The target is the bacterial V-type ATP synthase subunit F.

Target sequence: MYKIAVMGDKDSVLGFKALGLEVCPVDSPEEGREALHRMAKENYAIIYMTEQLAAQLPQEIARYKDALTPAIILIPGKEGSLGIGMANVKTAVERAVGADIL

Starting binder: NNWEDLTPEEKYAATARSMLLNALLGFAQEYLSKVESSDLNRDQVDFIYRKVRGSYVKAYPVVKDGMSEDDLETVRRIERIIEILKEKAKAAN

Predicted starting complex, target first:
């Protein structure tokens, strides 16, 4: 059926596995571009993308604004104030239980 | 549920859920702003309505379990935007 993924740098996206989402960590805008085009062909309805990665792919983002799918929906990455909240929760959980539970 | 009563895993899921819902709200808000600031015809507004509504419907199963009161309010705001878009699509030329 339709698929949903979260794409961005590893540290910003791995936590979304807690909701059972497919996570697509990428290390460069080139990897992000390739993954986005592949996913657009593979019936992805939604791609949540970190703001930092999206800023490096403006033409690709614009391409999909005229398509019903995939919907590219921006999330904060670990950089900047919005991403700090997710990182802080992960860190607190890891310290409380003594392990990375991802 | 109270934050202090959640397991570490539940806290992580709650934070992720909140982030996804707020991202979806921002997405809906961006499209509504485009409809309000641009001279779009009926087909264009209907496309936007279907895109925002379709994205919400497909995202909802991922986030529906365990919503906080803040999450529920975010959902109500998203649904309000979808209804506004629906009405604007009916009214467009």
């Amino acid at each position: 059926m339709y698929k949903i993924a979260v794409m961005g740098d590893k540290d910003s996206v791995l936590g979304f596995k807690a909701l059972g989402l497919e996570v697509c960590p990428v290390d460069s805008p080139e990897e992000g571009r390739e993954a986005l085009h592949r996913m657009a062909k593979e019936n992805y309805a939604i791609i949540y993308m970190t703001e930092q990665l999206a800023a490096q792919l403006p033409q690709e983002i614009a391409r999909y604004k005229d398509a019903l799918t995939p919907a590219i929906i921006l999330i904060p990455g670990k950089e900047g104030s919005l991403g700090i909240g997710m990182a802080n929760v992960k860190t607190a959980v890891e310290r409380a239980v003594g392990a990375d539970i991802l | 549920n109270n934050w202090e009563d959640l397991t570490p895993e539940e806290k992580y899921a709650a934070t992720a859920r909140s982030m996804l819902l707020n991202a979806l709200l921002g997405f809906a808000q961006e499209y509504l702003s485009k409809v309000e600031s641009s001279d779009l015809n009926r087909d264009q507004v209907d496309f936007i309505y279907r895109k925002v509504r379709g994205s919400y419907v497909k995202a909802y199963p991922v986030v529906k379990d365990g919503m906080s009161e803040d999450d529920l309010e975010t959902v109500r705001r998203i649904e309000r935007i979808i209804e506004i878009l629906k009405e604007k699509a009916k009214a467009a030329n």

Every binding outcome here is computed from the interface of a predicted structure, and nothing is measured.

## Step 1: S55Y

In this binder, S55Y is predicted to reduce binding sharply. S55, on the binder's second helix, only grazes target I46 and A71, and with tyrosine there, no reliable pose emerges. The ring probably needs more room than the site offers. The starting design remains our reference, the best so far.

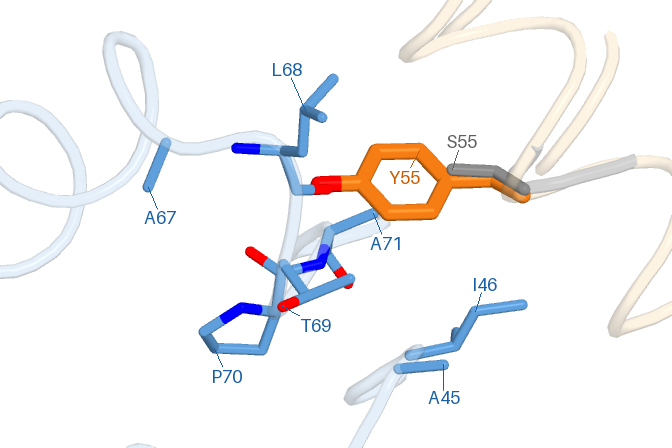
S55Y is laid onto the reference pose near target I46 and A71, with the old side chain gray, the new one orange and target residues blue. Here and below, any dashes link polar atoms that lie close in one sampled model; the discussion ignores those that don't recur across predictions.

## Step 2: Y12H+S55Y

Once Y12H+S55Y is made, the binder is expected to grip the target far more loosely than the reference does. Y12, on the binder's first helix, only brushes target A18. Again the complex is too uncertain to read. Since S55Y does comparable damage alone, we learn only that histidine fails to rescue it.

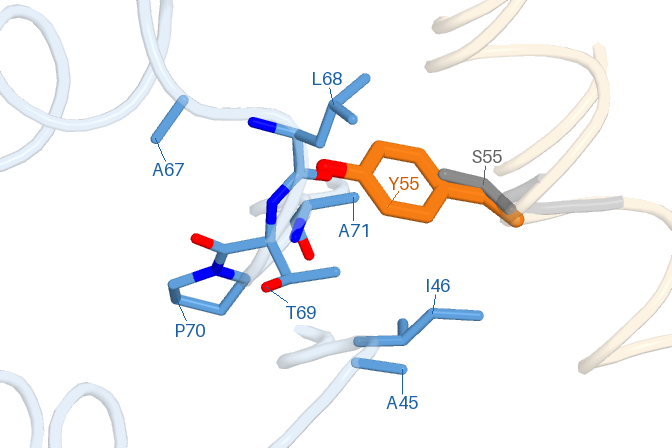
S55Y from this pair is overlaid on the reference pose beside target I46 and A71.

## Step 3: K51N+V62S

For the binder in complex with the target, K51N+V62S is a strongly affinity-reducing change in the prediction. On the binder's second helix, K51 hydrogen-bonds to the backbone of target Y64, K65 and A67, while V62 rests against target L19 and L21. The variant cannot be placed with confidence. Asparagine may be too short for those bonds, and serine too polar for the leucines, but we can't separate the two.

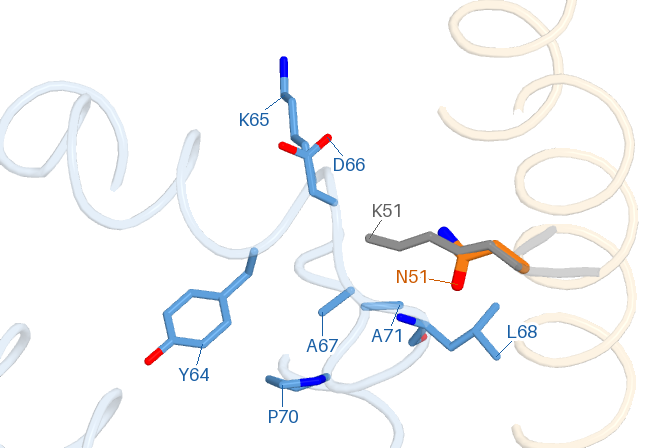
K51N is laid onto the reference pose near target Y64, K65 and A67.

## Step 4: M19W

What is modeled in this case is M19W, and it appears to leave binding essentially unaffected. On the binder's first helix, methionine lies against target F16 and P76. Tryptophan keeps F16 and exchanges P76 for M86. That looks like an even trade of hydrophobic contacts, and we keep methionine.

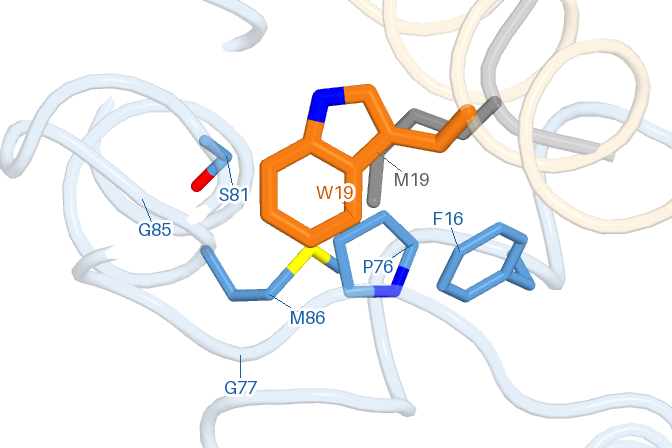
M19W is shown with target F16, P76 and M86.

## Step 5: F27M+K51L

F27M+K51L may, by prediction, render the binder far less potent at binding than the reference. Binder F27 covers target A71 and I73, and binder K51 holds the backbone around target K65. With both replaced, there is no convincing pose. Leucine's side chain cannot donate hydrogen bonds, which is a plausible cause, though losing the ring may matter too.

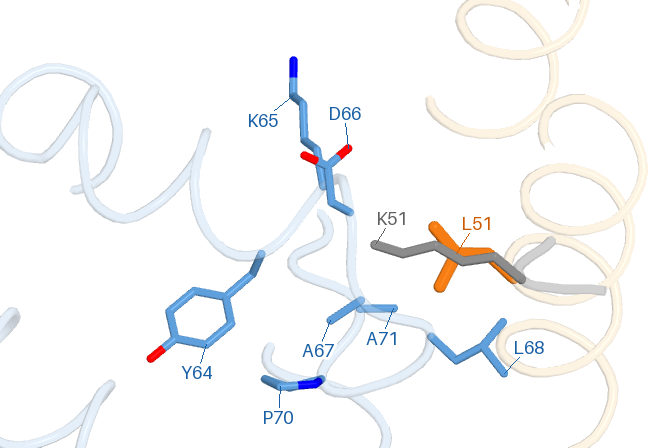
K51L is overlaid on the reference pose beside target Y64, K65 and A67.

## Step 6: E9F

In this binder, E9F boosts predicted binding. Yet neither glutamate nor phenylalanine, early in the first helix, makes a lasting target contact. Elsewhere, binder Y12 gains a hydrogen bond to the backbone of target G15, and binder A23 loses touch with target Y48. The contacts don't clearly explain the gain, but E9F joins the reference.

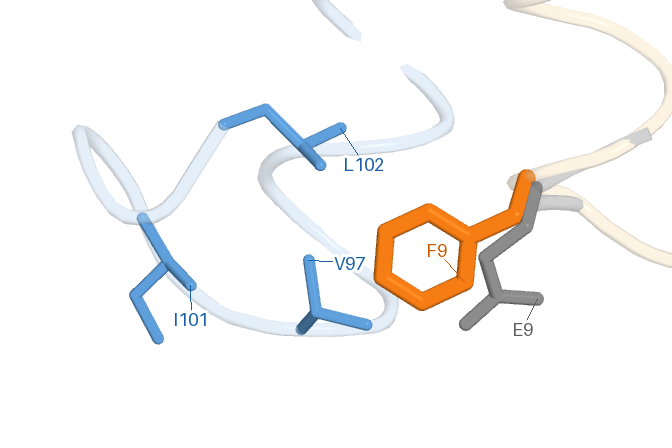
E9F is shown with target V97, I101 and L102.

## Step 7: A23I+L24E

Once A23I+L24E is made, the binder is expected to hold the target much more loosely than the reference does. In the binder's first helix, A23 sits against target I75, and L24 skims target I73. The variant has no dependable pose. Isoleucine may crowd the site, and glutamate would bring a charge to a hydrophobic strand, so either could be responsible.

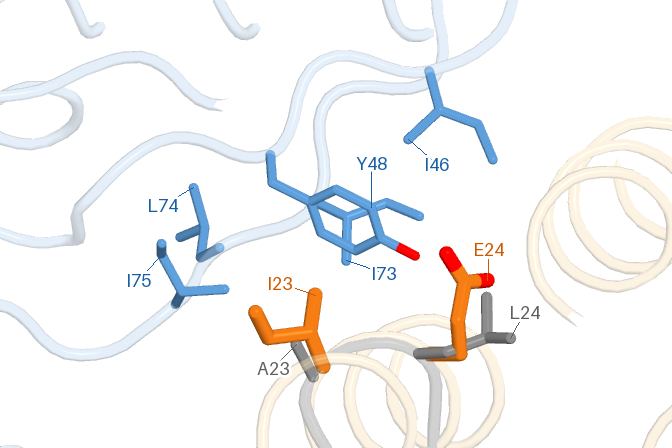
A23I+L24E is laid onto the reference pose near target Y48, I73 and I75.

## Step 8: K58T+A59L

In the modeled complex, K58T+A59L is an affinity-enhancing change. On the second helix, binder K58 touches target Y2 and A45, whereas threonine meets I4, A45 and I46. Next door, binder A59 hardly reaches the target's strands, while leucine settles against target Y48.

Binder A23 also regains Y48, the backbone of binder L20 hydrogen-bonds to that same tyrosine, and binder S55 closes on target I46. Two contacts go: binder E30's salt bridge to target K65, and binder K51's packing against target L68. A snugger fit on the hydrophobic strands seems to outweigh those losses. We carry both changes forward, and they share the credit.

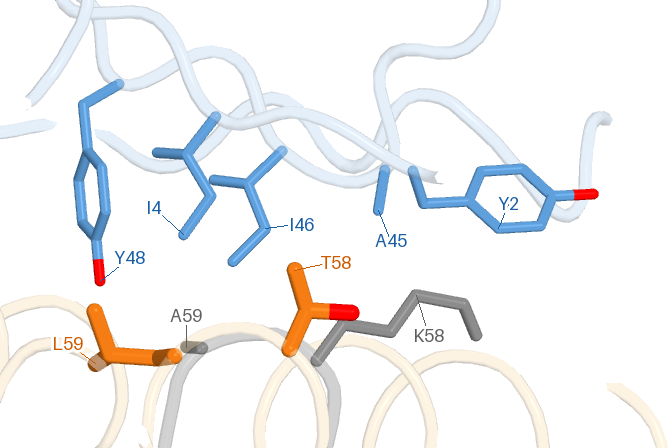
K58T+A59L is shown with target Y2, I4, A45, I46 and Y48.

## Step 9: L20V+L24P

Here we model L20V+L24P, and it appears to impair binding severely. Valine keeps binder L20's contacts with target F16, L19 and Y48, and proline lies against target Y48 and I73, which binder L24 only brushes. But the pose shifts, and although binder M19 gains target V89, binder A23 and L59 both lose target Y48. Proline may distort the first helix, though the valine isn't tested separately.

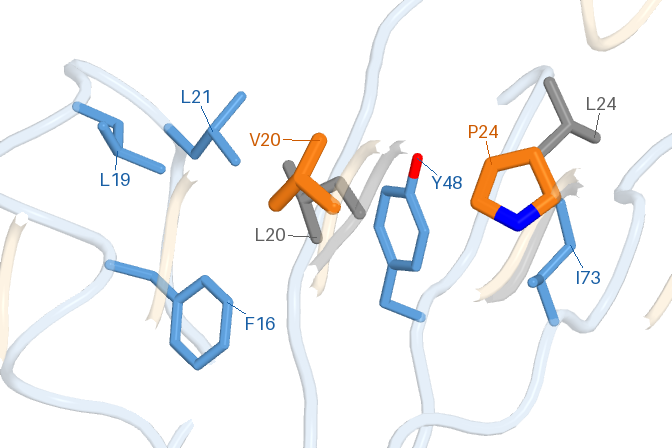
L20V+L24P is shown near target F16, Y48 and I73, with the old binder laid onto the new pose.

## Step 10: F27V

F27V may leave the binder less potent at binding than the reference, according to the prediction. The first-helix phenylalanine spans target A71 and I73. Valine reaches only I73, and the pose shifts. Because this change comes alone, we can reasonably infer that the ring's reach helps seat the binder on this strand.

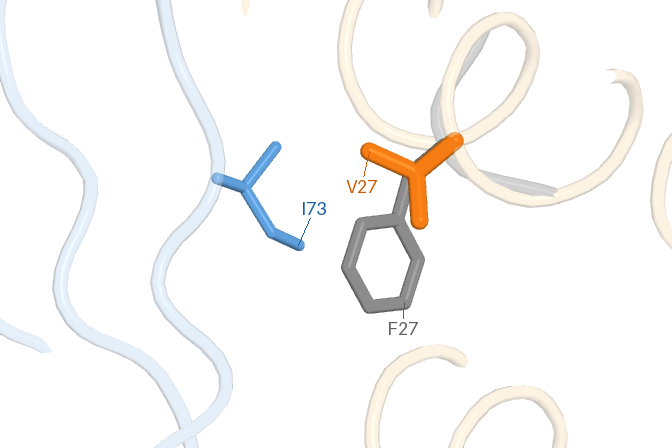
F27V is shown beside target I73, with the old binder laid onto the new pose.

## Step 11: F9Y+S55D

In this binder, F9Y+S55D greatly reduces computed binding. Tyrosine picks up target A18, and aspartate keeps serine's contact with target I46. However, binder K51 loses its hydrogen bonds to target Y64 and K65 and its contact with A71. A carboxylate beside isoleucine is probably costly, and it might draw away K51, one helical turn back. We can't rule out a role for the tyrosine.

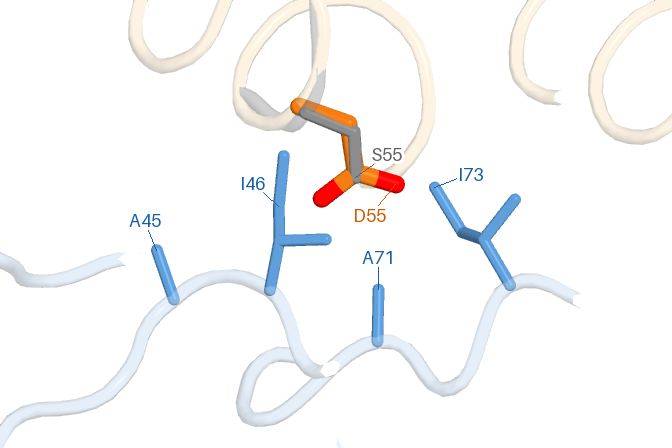
S55D is shown with target I46 and A71.

## Step 12: P8V+A23L

With P8V+A23L made, the binder is predicted to grip more loosely than the reference does. Binder P8 grazes target A96, and valine finds no steady partner. Leucine extends binder position 23 from target Y48 to I75 and P76. Meanwhile, binder T58 gains target Y2, and binder L59 trades target Y48 for I4. More contacts need not mean a better fit: as in step 7, bulk at 23 may interfere with seating.

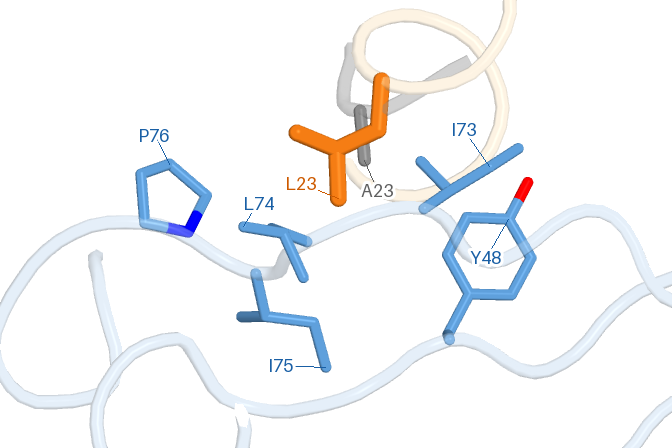
A23L is shown with target Y48, I75 and P76.

## Step 13: M19V+V62Y

For the predicted complex, M19V+V62Y is an affinity-neutral change. At binder position 19, valine keeps target F16 and P76, gives up L82 and M86, and adds I75. At 62, tyrosine keeps target L21 and adds I4 and G20, while binder L59 also reaches I4. Gains and losses may cancel, or both sites may be tolerant. The reference stands.

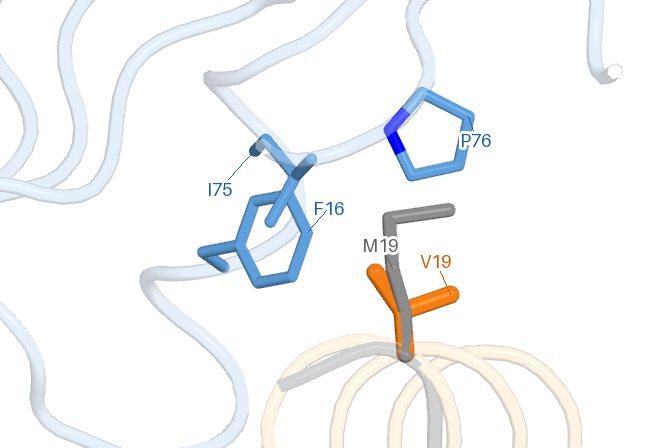
M19V is shown near target F16, I75 and P76, with the old binder laid onto the new pose.

## Step 14: Y31A+S33E

What we model now is Y31A+S33E, and it appears to leave binding about the same. On the binder's first helix, Y31 only skims target K65, and neither S33 nor the replacements engage the target steadily. Small shifts elsewhere include binder K51 losing its bond to target K65 while regaining target L68. These two positions look peripheral, and neither change is kept.

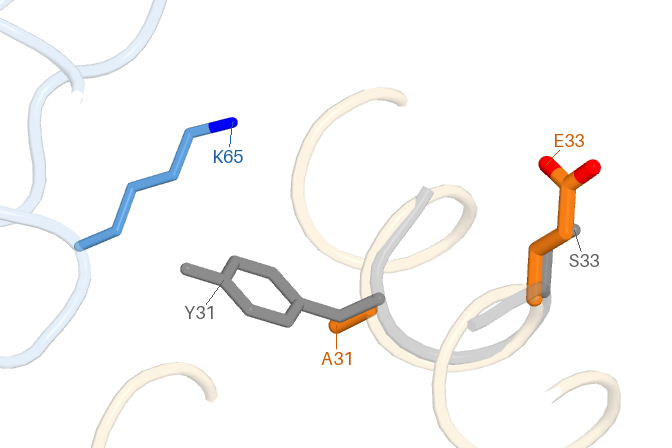
Y31A+S33E is shown with target K65.

## Step 15: Y12T+G54L

Y12T+G54L may render the binder more potent at binding than the reference, as modeled. At binder position 12, threonine keeps target G15 and exchanges V89 and V93 for A18. On the second helix, G54 has no steady contact, but leucine reaches target Y2, A45 and L68. Binder T58 also gains target Y2, and binder L59 gains target I4.

Leucine plausibly fills an empty space, and it favors a helix more than glycine does. Still, neither change is tested alone, and both enter the reference.

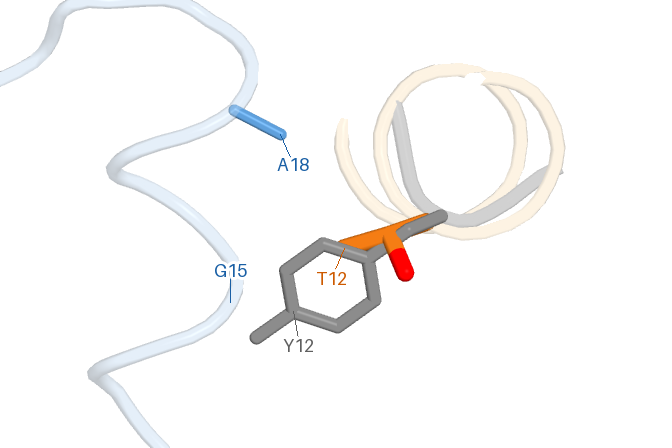
Y12T is shown beside target G15 and A18, with the old binder laid onto the new pose.

## Step 16: A16M

In this binder, A16M does not appreciably alter predicted binding. The first-helix alanine already nestles against target F16 and L19, and methionine keeps both while adding G15. There seems to be room for a longer side chain but little reward, so alanine stays.

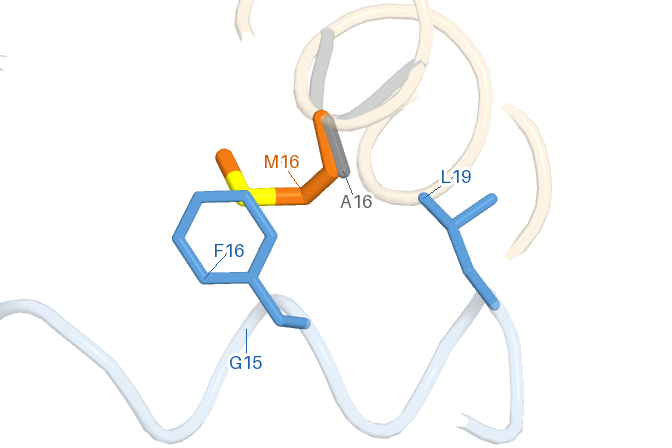
A16M is shown near target G15, F16 and L19, with the old binder laid onto the new pose.

## Step 17: T12L+E36Y

Once T12L+E36Y is made, the binder is expected to grip about as tightly as the reference does. Leucine meets target G15 and A18, just as threonine does. Far along the first helix, tyrosine reaches target A96 and V97, where glutamate has no steady partner. Binder E30 and R77 also gain target V89 and L102, respectively. The contacts don't tell us why this brings no benefit, and the reference is unchanged.

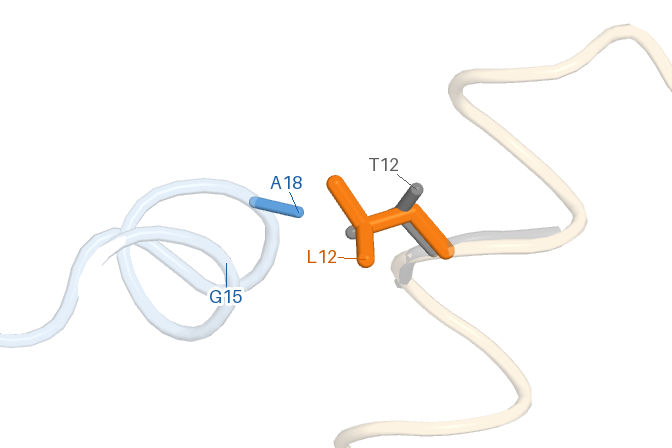
T12L is shown with target G15 and A18.

## What the target wants

The best design overall comes from step 15 and carries E9F+Y12T+G54L+K58T+A59L. It has a confidently modeled interface and is predicted to bind far better than the start.

Final binder: NNWEDLTPFEKTAATARSMLLNALLGFAQEYLSKVESSDLNRDQVDFIYRKVRLSYVTLYPVVKDGMSEDDLETVRRIERIIEILKEKAKAAN

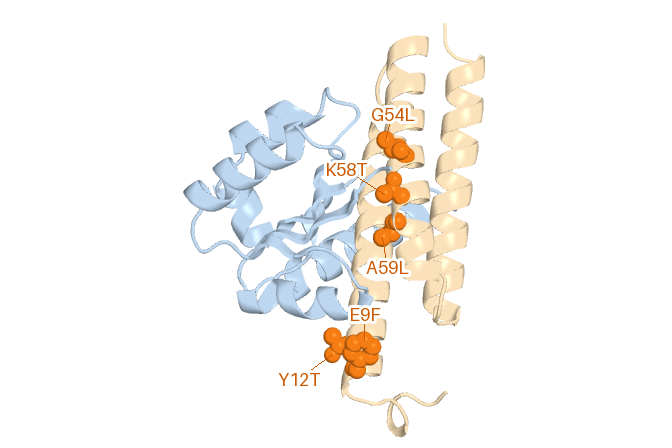
The whole final complex shows the target in pale blue and the binder in pale orange, with side chains that differ from the start as orange spheres.

The predictions favor two helices presenting a largely hydrophobic face. On the binder's first helix, they favor L20 against target F16 and Y48, a small A23 beside Y48, and the ring of F27 across target A71 and I73. Binder positions 16 and 19 accept other nonpolar side chains, and phenylalanine is preferred to glutamate at 9, for reasons that remain unclear.

On the binder's second helix, they favor K51 bonding to the target backbone, with F47 and R50 against target L68. A small, uncharged S55 suits target I46. Around it, binder L54, T58 and L59 cover target Y2, I4, A45 and Y48, though the evidence comes in pairs: L54 with T12, and T58 with L59.

The clearest things to avoid in the binder are a bulky ring at 55 and shrinking 27 to valine. Paired changes also warn against replacing K51, enlarging A23, putting a negative charge at 24 or 55, and placing proline in the middle of the first helix.